The target was TusC, a sulfurtransferase complex subunit from Pseudomonadota: MPAAEPPTRHLVVVRRAPYGASLARTAIETALAVAAFEQPVDILFMGDGVLQLLGQQDSQASGSRNMGRLLASLPLYDIEAVYVDGQAAAAYGVDLANSPVAATALTPAQVRELMDRCDKLLGF

The starting design was a helical minibinder of 80 residues: SEAADKILNALIGAMKDLGIPVPEDLESEIEEYAKEKGPDIDAINAIVVKHVRKQRDSISEGTMMKLLLKMFKIAKENGQ

Predicted starting complex, target first:
Amino acid sequence: MPAAEPPTRHLVVVRRAPYGASLARTAIETALAVAAFEQPVDILFMGDGVLQLLGQQDSQASGSRNMGRLLASLPLYDIEAVYVDGQAAAAYGVDLANSPVAATALTPAQVRELMDRCDKLLGF
Amino acid sequence: SEAADKILNALIGAMKDLGIPVPEDLESEIEEYAKEKGPDIDAINAIVVKHVRKQRDSISEGTMMKLLLKMFKIAKENGQ
Repeated sequence: MPAAEPPTRHLVVVRRAPYGASLARTAIETALAVAAFEQPVDILFMGDGVLQLLGQQDSQASGSRNMGRLLASLPLYDIEAVYVDGQAAAAYGVDLANSPVAATALTPAQVRELMDRCDKLLGF
Repeated sequence: SEAADKILNALIGAMKDLGIPVPEDLESEIEEYAKEKGPDIDAINAIVVKHVRKQRDSISEGTMMKLLLKMFKIAKENGQ
């Protein structure tokens, strides 16, 4: 058996706000499926997607409460790396301490580096 | 709870329809979780995935994907 190549690294990028759009839920479900097959997957929230990380009181106004519960389940799938565009989060006033999932804020350079390092980038 | 039982039965039904063996301890683990934390379908789905992954060598990728799609549909319908 030849030595295995490193596992394909997936990056799921969430760009959509929670307001009525099902594409963000599809993005997270895709990440869950990748993790269920034990493939490496990172998640990056950017653009309007940073609004997915709003705390419970803010998300009730947006109708995104079910997304918060789904995001809170990510650690149960052993999804290790959740990132957010720090500039976008700051611009929208997203308090990461209240986020339904722990997310690491990235600088613009770190966002570019993350996107460059992945083998498969899945944009939503 | 009655909500947790309905979700569990739907998930077990999906597994049986796909020919996936139902682990012996699945029902009790889900019941314990729901008793302690409430019937959170997204967490229950994660419990199901954890147990089914232990059978990964005996389950085709296509069958696993079909299960995941059924589970996500159940979650969408019951998480509102």

The site on TusC was mostly helical. It offered a nonpolar surface, including Leu32, Ala33, Ala36, Phe37, Leu70, Leu76 and Tyr77, alongside the charges of Arg25, Glu29, Glu38, Arg69 and Asp78. The binder faced it with its third and fourth helices. All structures here were computed, and every gain or loss in binding is a prediction rather than a measurement.

The first variant, Asp42Tyr in the binder's third helix, was predicted to be beneficial. The aspartate had formed a salt bridge with target Arg25 and rested against target Arg69 and Leu70. Tyrosine kept that packing and replaced the salt bridge with a hydrogen bond. Its ring probably made a better partner for the leucine and the nonpolar stem of Arg69. This variant became the current lead.

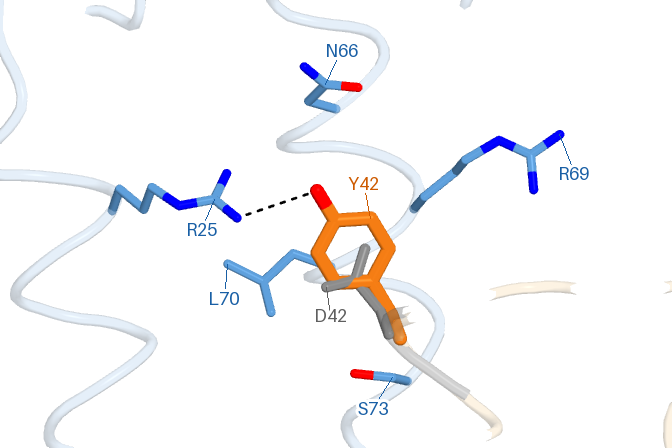
Asp42Tyr, with the old side chain in gray, the new one in orange, and target residues including Arg25, Arg69 and Leu70 in blue. Dashes in these pictures mark polar contacts in a single prediction; the text follows the consensus of the predictions, so the two can differ.

Tyr42Thr, at the same position, was expected to hurt badly. The binder could no longer be placed reliably on TusC, leaving no new contacts to inspect. A short, branched threonine likely could not cover target Arg69 and Leu70 or reach Arg25 as tyrosine had. Tyrosine stayed.

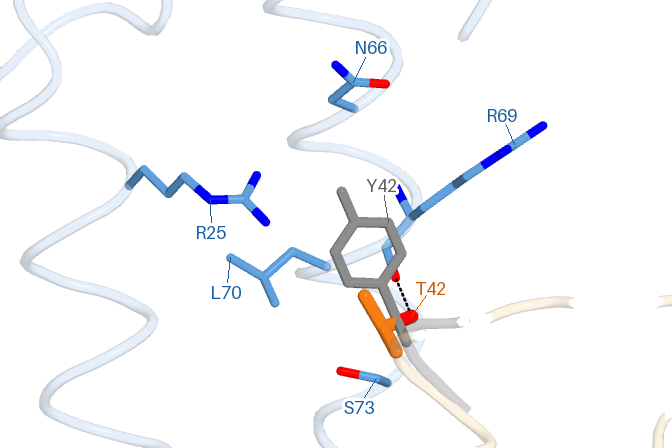
Tyr42Thr beside target Arg25, Arg69 and Leu70.

Ala4Leu + Asp40Glu + Tyr42Phe + Leu68Val was expected to help. Binder Phe42 still lay against target Arg69 and Leu70, so the hydrogen bond to Arg25 appeared dispensable in this combination. In a binder loop, Glu40 preserved the aspartate's salt bridge to target Arg69. On the fourth helix, Val68 touched target Ala33, where leucine had also reached Ala36, while position 4 on the first helix made no lasting contact either way.

Elsewhere, binder Met64 picked up target Ala36, and the binder's terminal Gln80 gained hydrogen bonds to target Arg25 and Arg69. No single change could take the credit, and all four were carried into the current lead.

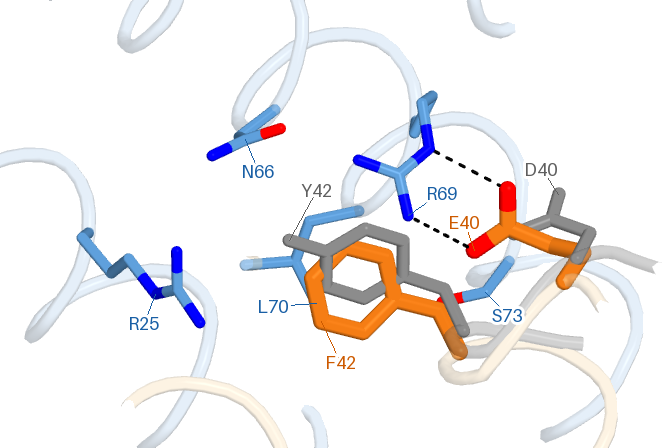
Tyr42Phe and Asp40Glu near target Arg25, Arg69 and Leu70.

Ala46Val + Arg53Ala + Phe72Tyr was predicted to be strongly deleterious, and gave no trustworthy binding arrangement. In the current lead, binder Ala46 sat against target Leu76 and Tyr77, and binder Phe72 against target Glu29, Leu32 and Leu70. Arg53, on the third helix, hydrogen-bonded to the target backbone at Ala35 and Ala36 and formed a salt bridge with Asp78. Alanine could supply none of those polar links, though added bulk at 46 or a hydroxyl at 72 may also have contributed.

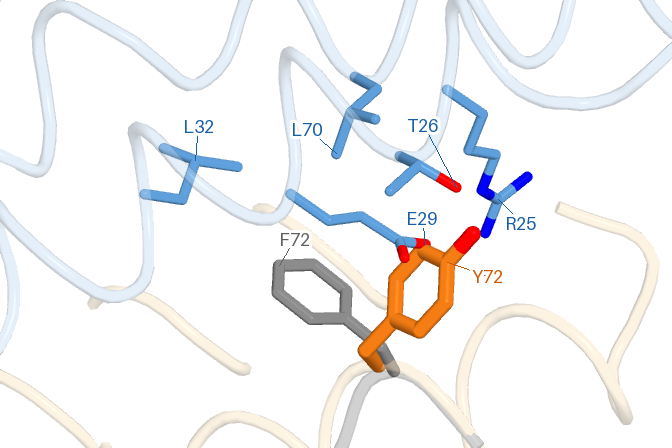
Phe72Tyr, laid onto the earlier pose, with target Glu29, Leu32 and Leu70.

Next came Glu27Lys + Asn45Asp + Met65Gln, which was predicted to be beneficial. On the binder's fourth helix, Met65 had only grazed target Ala33, whereas glutamine settled against it. Binder position 45 brushed target Tyr77 both before and after, and position 27, on the second helix, had no stable contact with TusC. The closer fit at 65 was a plausible cause, but it was not tested alone. This variant took over as the current lead.

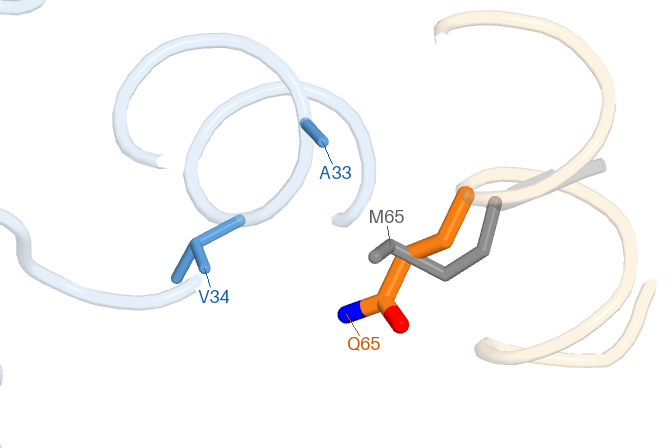
Met65Gln next to target Ala33 and Val34.

Glu40Tyr + Val49Ile + Gln80Glu was expected to hurt. Binder Tyr40 traded the salt bridge with target Arg69 for packing against Arg69 and Leu70 and a hydrogen bond to the Leu70 backbone. Ile49 only skimmed target Ala36 and Tyr77, where valine had sat snugly. Glu80 gave up the glutamine's hydrogen bonds and brought a negative charge near target Glu29, probably a repulsive pairing. The whole binder also shifted: its Phe42 left target Arg69 for Glu29 and Leu32, and its Arg53 lost the salt bridge to target Asp78. The changes were dropped.

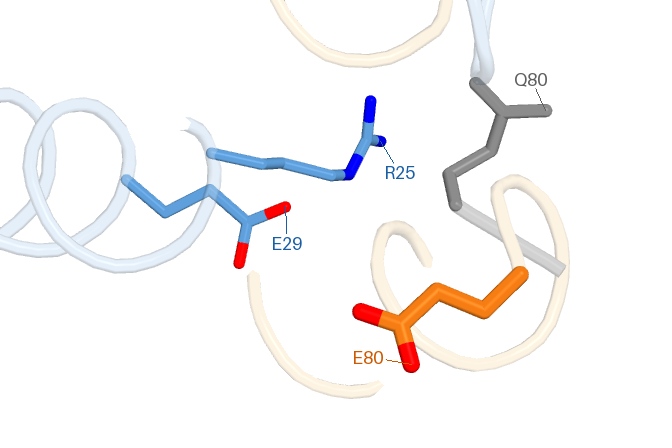
Gln80Glu near target Arg25 and Glu29, with the old binder laid onto the new pose.

The single change Glu61Leu, on the fourth helix, was predicted to be highly deleterious. Leucine lay against target Phe37 just as glutamate had, so the local contact did not explain the result. The losses appeared elsewhere, as binder Arg53, Gln65 and Phe72 stopped packing against target Ala36, Ala33 and Leu70, respectively. A greasier side chain beside an aromatic ring may thus have come at the price of a looser overall fit.

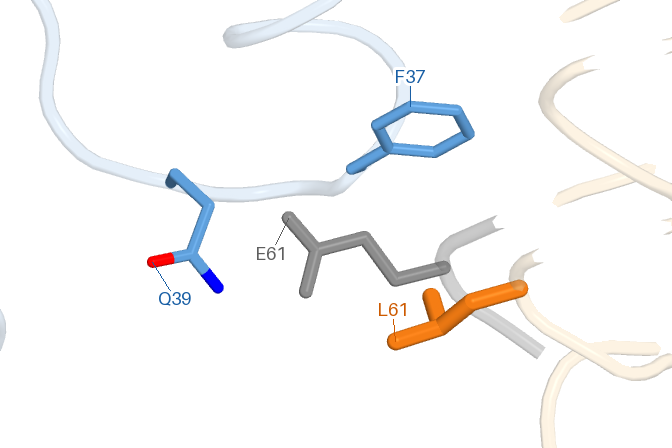
Glu61Leu beside target Phe37 and Gln39.

Phe42Tyr + Ala46Glu + Gln65Met was expected to hurt severely, and no dependable complex emerged. Tyr42 and Met65 had both been accommodated in earlier leads, which made Ala46Glu the main suspect. It put a long, charged side chain where a methyl group had fitted against target Leu76 and Tyr77, and burying a carboxylate without a partner is usually costly.

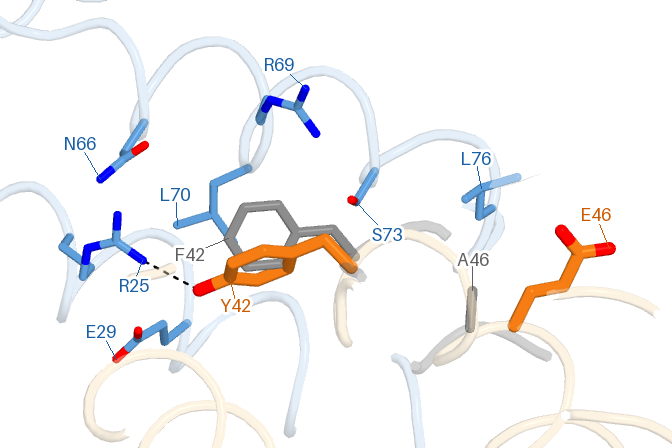
Phe42Tyr and Ala46Glu among target Arg25, Arg69, Leu70 and Leu76.

Together, Lys50His + Glu61Asp + Gln65Glu + Gly79Leu were predicted to be very deleterious, leaving the binder's position uncertain. Aspartate shortened the side chain that had met target Phe37, and glutamate added a charge where Gln65 had met target Ala33. Binder Gly79 had made a backbone hydrogen bond to target Asn66, in a loop that leucine might constrain. Binder Lys50 had no regular partner on TusC. Any of the four changes could have contributed.

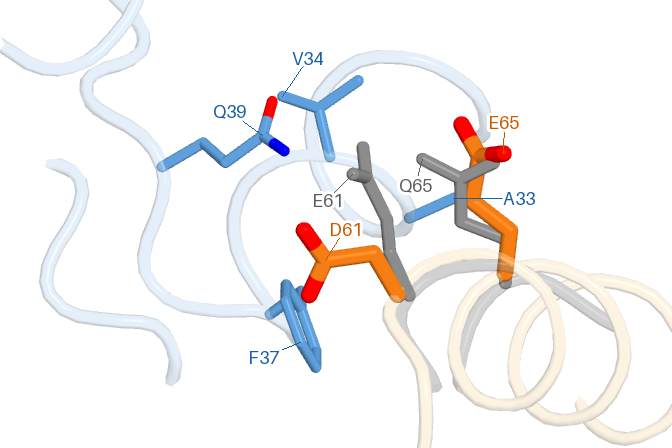
Glu61Asp and Gln65Glu, laid onto the earlier pose, with target Ala33, Val34, Phe37 and Gln39.

Arg53Ile + Glu61Asp + Lys76Arg was expected to hurt greatly, with no convincing placement on the target. Isoleucine could not reproduce the arginine's hydrogen bonds or its salt bridge to target Asp78. The other changes preserved charge but altered reach, at binder Glu61 and at binder Lys76, which had leaned on target Arg25 and paired with Glu29. Position 53 saw the sharpest change in chemistry, but its share of the loss could not be separated out.

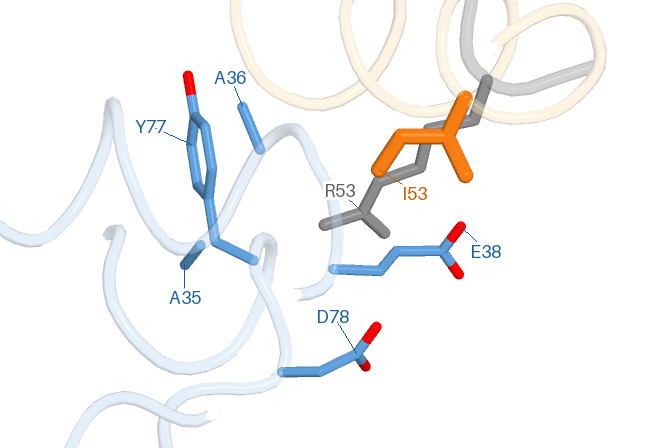
Arg53Ile, laid onto the earlier pose, near target Ala35, Ala36, Glu38 and Asp78.

The variant Glu40Ala + Arg53Tyr + Glu61Thr + Gly79Asn was predicted to be strongly deleterious. Its modelled complex was too uncertain to interpret. The changes removed the binder charges that had paired with target Arg69 and Asp78, while also altering the residues facing target Phe37 and Asn66. Several anchors were probably weakened at once.

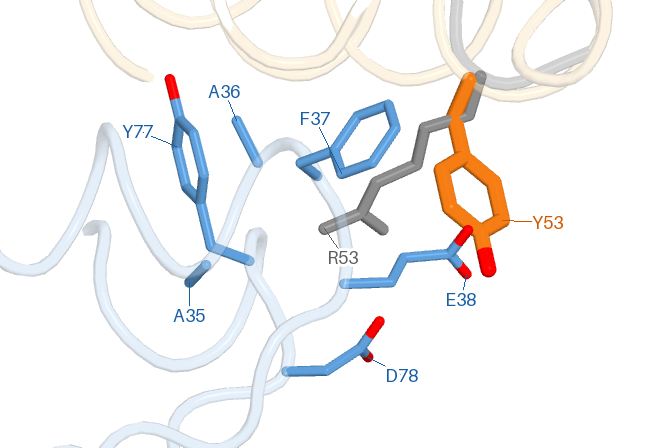
Arg53Tyr, laid onto the earlier pose, with target Ala36, Glu38, Tyr77 and Asp78.

Phe42Met + Arg56Asp + Glu61Met + Lys76Arg was expected to hurt a great deal, and yielded no clear binding mode. Arg56, in a binder loop, had formed a salt bridge with target Glu38, so aspartate may have turned attraction into repulsion. Methionine at 42 also replaced the flat ring against target Arg69 and Leu70 with a flexible chain. The effects at 61 and 76 could not be disentangled from these.

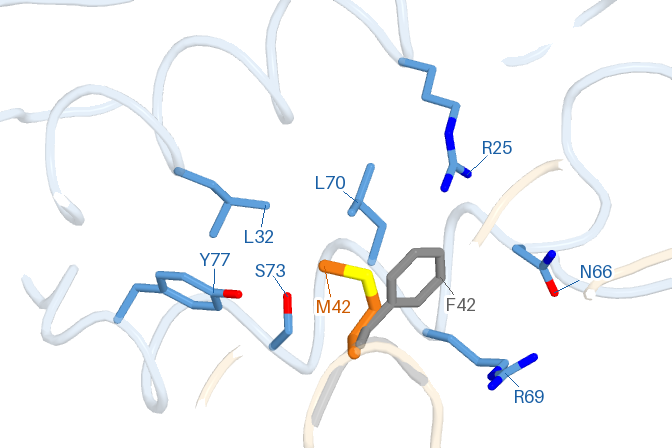
Phe42Met among target Arg25, Leu32, Arg69 and Leu70.

On its own, Lys50Leu in the third helix was predicted to be severely deleterious. The binder lost its well-defined placement even though the lysine had made no persistent contact with TusC. The contacts offered no explanation, although an effect on the binder's own fold or surface charge was possible.

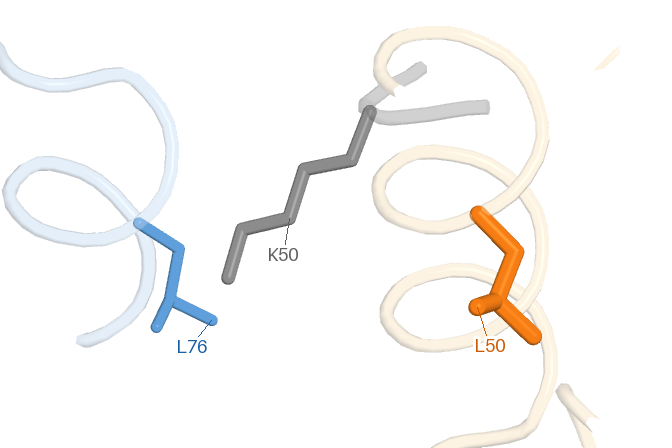
Lys50Leu, laid onto the earlier pose, with target Leu76.

Phe42Asp + Ile59Leu + Gln65Phe was expected to hurt badly, and the binder could not be positioned with any certainty. Aspartate returned position 42 to its starting residue, removing the ring from target Arg69 and Leu70. Phenylalanine at 65 may have been too bulky against target Ala33, while Ile59, in a binder loop, had only brushed target Phe37. The result fitted a preference for an aromatic residue at 42 without isolating it.

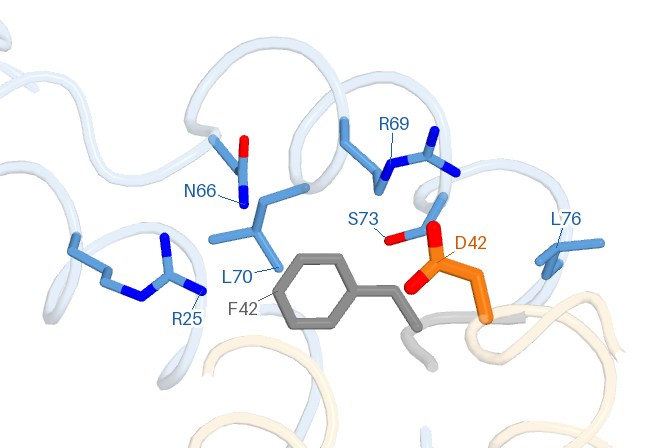
Phe42Asp beside target Arg25, Arg69, Leu70 and Ser73.

Val68Ile added a single carbon on the fourth helix and was predicted to be highly deleterious. Isoleucine kept the valine's contact with target Ala33 and also reached Ala36, and binder Arg53 gained a salt bridge to target Glu38. However, binder Gln65 came away from target Ala33, and binder Phe72 from target Leu70. The extra bulk may have eased those neighbors off the surface, outweighing the new contacts.

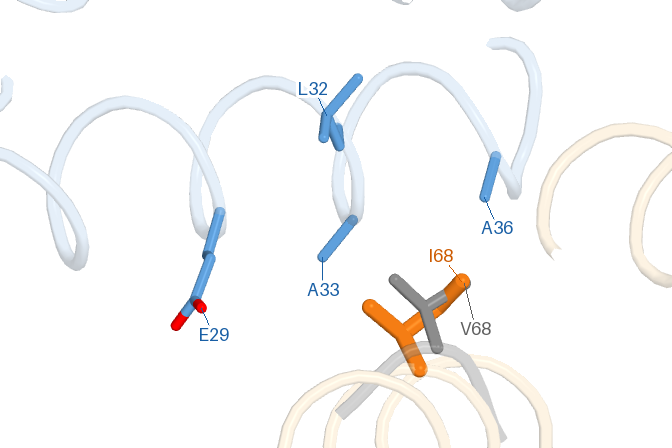
Val68Ile facing target Glu29, Leu32, Ala33 and Ala36.

Arg53Met was expected to hurt greatly, and produced no credible pose. Methionine retains much of arginine's length and nonpolar stem, but lacks the charged tip that had bonded to target Asp78 and to the backbone of Ala35 and Ala36. Because this change came alone, it gave the clearest sign that packing was not enough at position 53.

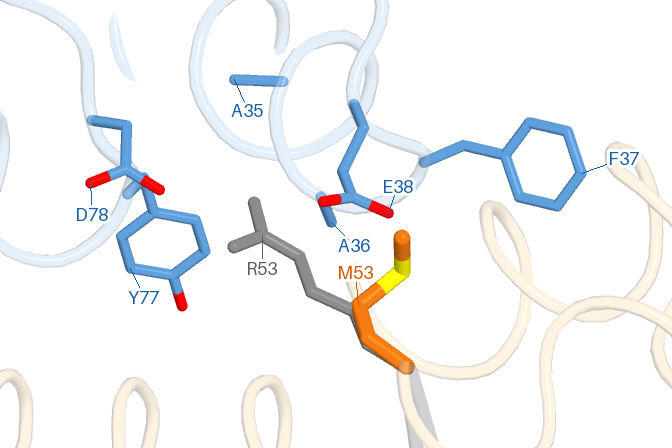
Arg53Met, laid onto the earlier pose, near target Ala35, Ala36, Glu38 and Asp78.

Ala46Glu + Met64Tyr + Gly79Tyr was predicted to be strongly deleterious, with the binding geometry left unresolved. Each change enlarged a binder residue at the interface: Ala46 against target Leu76 and Tyr77, Met64 against target Ala36 and Phe37, and Gly79 by target Asn66. Crowding was a reasonable guess, perhaps compounded by the new charge at 46.

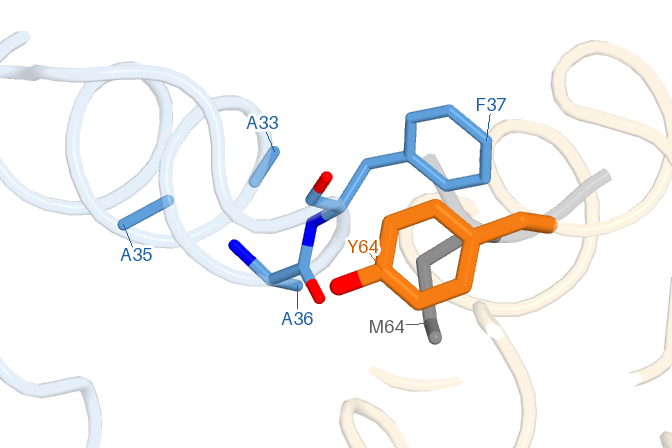
Met64Tyr, laid onto the earlier pose, with target Ala33, Ala35, Ala36 and Phe37.

The best design overall was therefore the fifth variant, which differed from the start by Ala4Leu + Glu27Lys + Asp40Glu + Asp42Phe + Asn45Asp + Met65Gln + Leu68Val. It was predicted to bind far better than the starting design, and its interface was modelled with confidence.

Its sequence was: SEALDKILNALIGAMKDLGIPVPEDLKSEIEEYAKEKGPEIFAIDAIVVKHVRKQRDSISEGTMQKLVLKMFKIAKENGQ

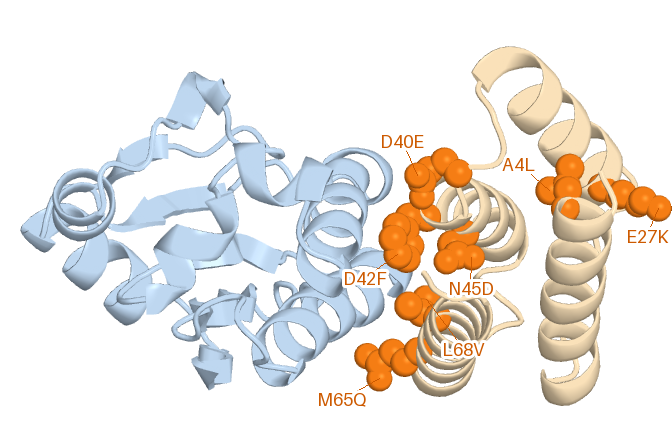
The final complex, with TusC in pale blue, the binder in pale orange, and side chains that differ from the start as orange spheres.

Against TusC, the predictions favored a closely fitted, largely nonpolar face on the binder's third and fourth helices. Position 42 did best with an aromatic ring over target Arg69 and Leu70. The best design kept small side chains at Ala46, Val49 and Val68, which between them met target Ala33, Ala36, Leu76 and Tyr77. Binder Phe72 covered target Leu32 and Leu70, binder Glu61 and Met64 lay against target Phe37, and binder Gln65 met target Ala33.

Around that face, the predictions favored complementary polar groups. The best-supported was binder Arg53, which engaged both the target backbone and Asp78. Binder Glu40, Arg56 and Lys76 paired with target Arg69, Glu38 and Glu29, respectively, and the Gly79 and Gln80 tail added hydrogen bonds, though these positions were only changed in combinations.

Single changes argued against threonine at 42, losing the charged tip at 53, leucine at 50 or 61, and enlarging Val68 to isoleucine. With less certainty, the combined changes also argued against bulk or charge at 46, larger residues at 79, and acidic side chains near the target's Glu29 or Glu38.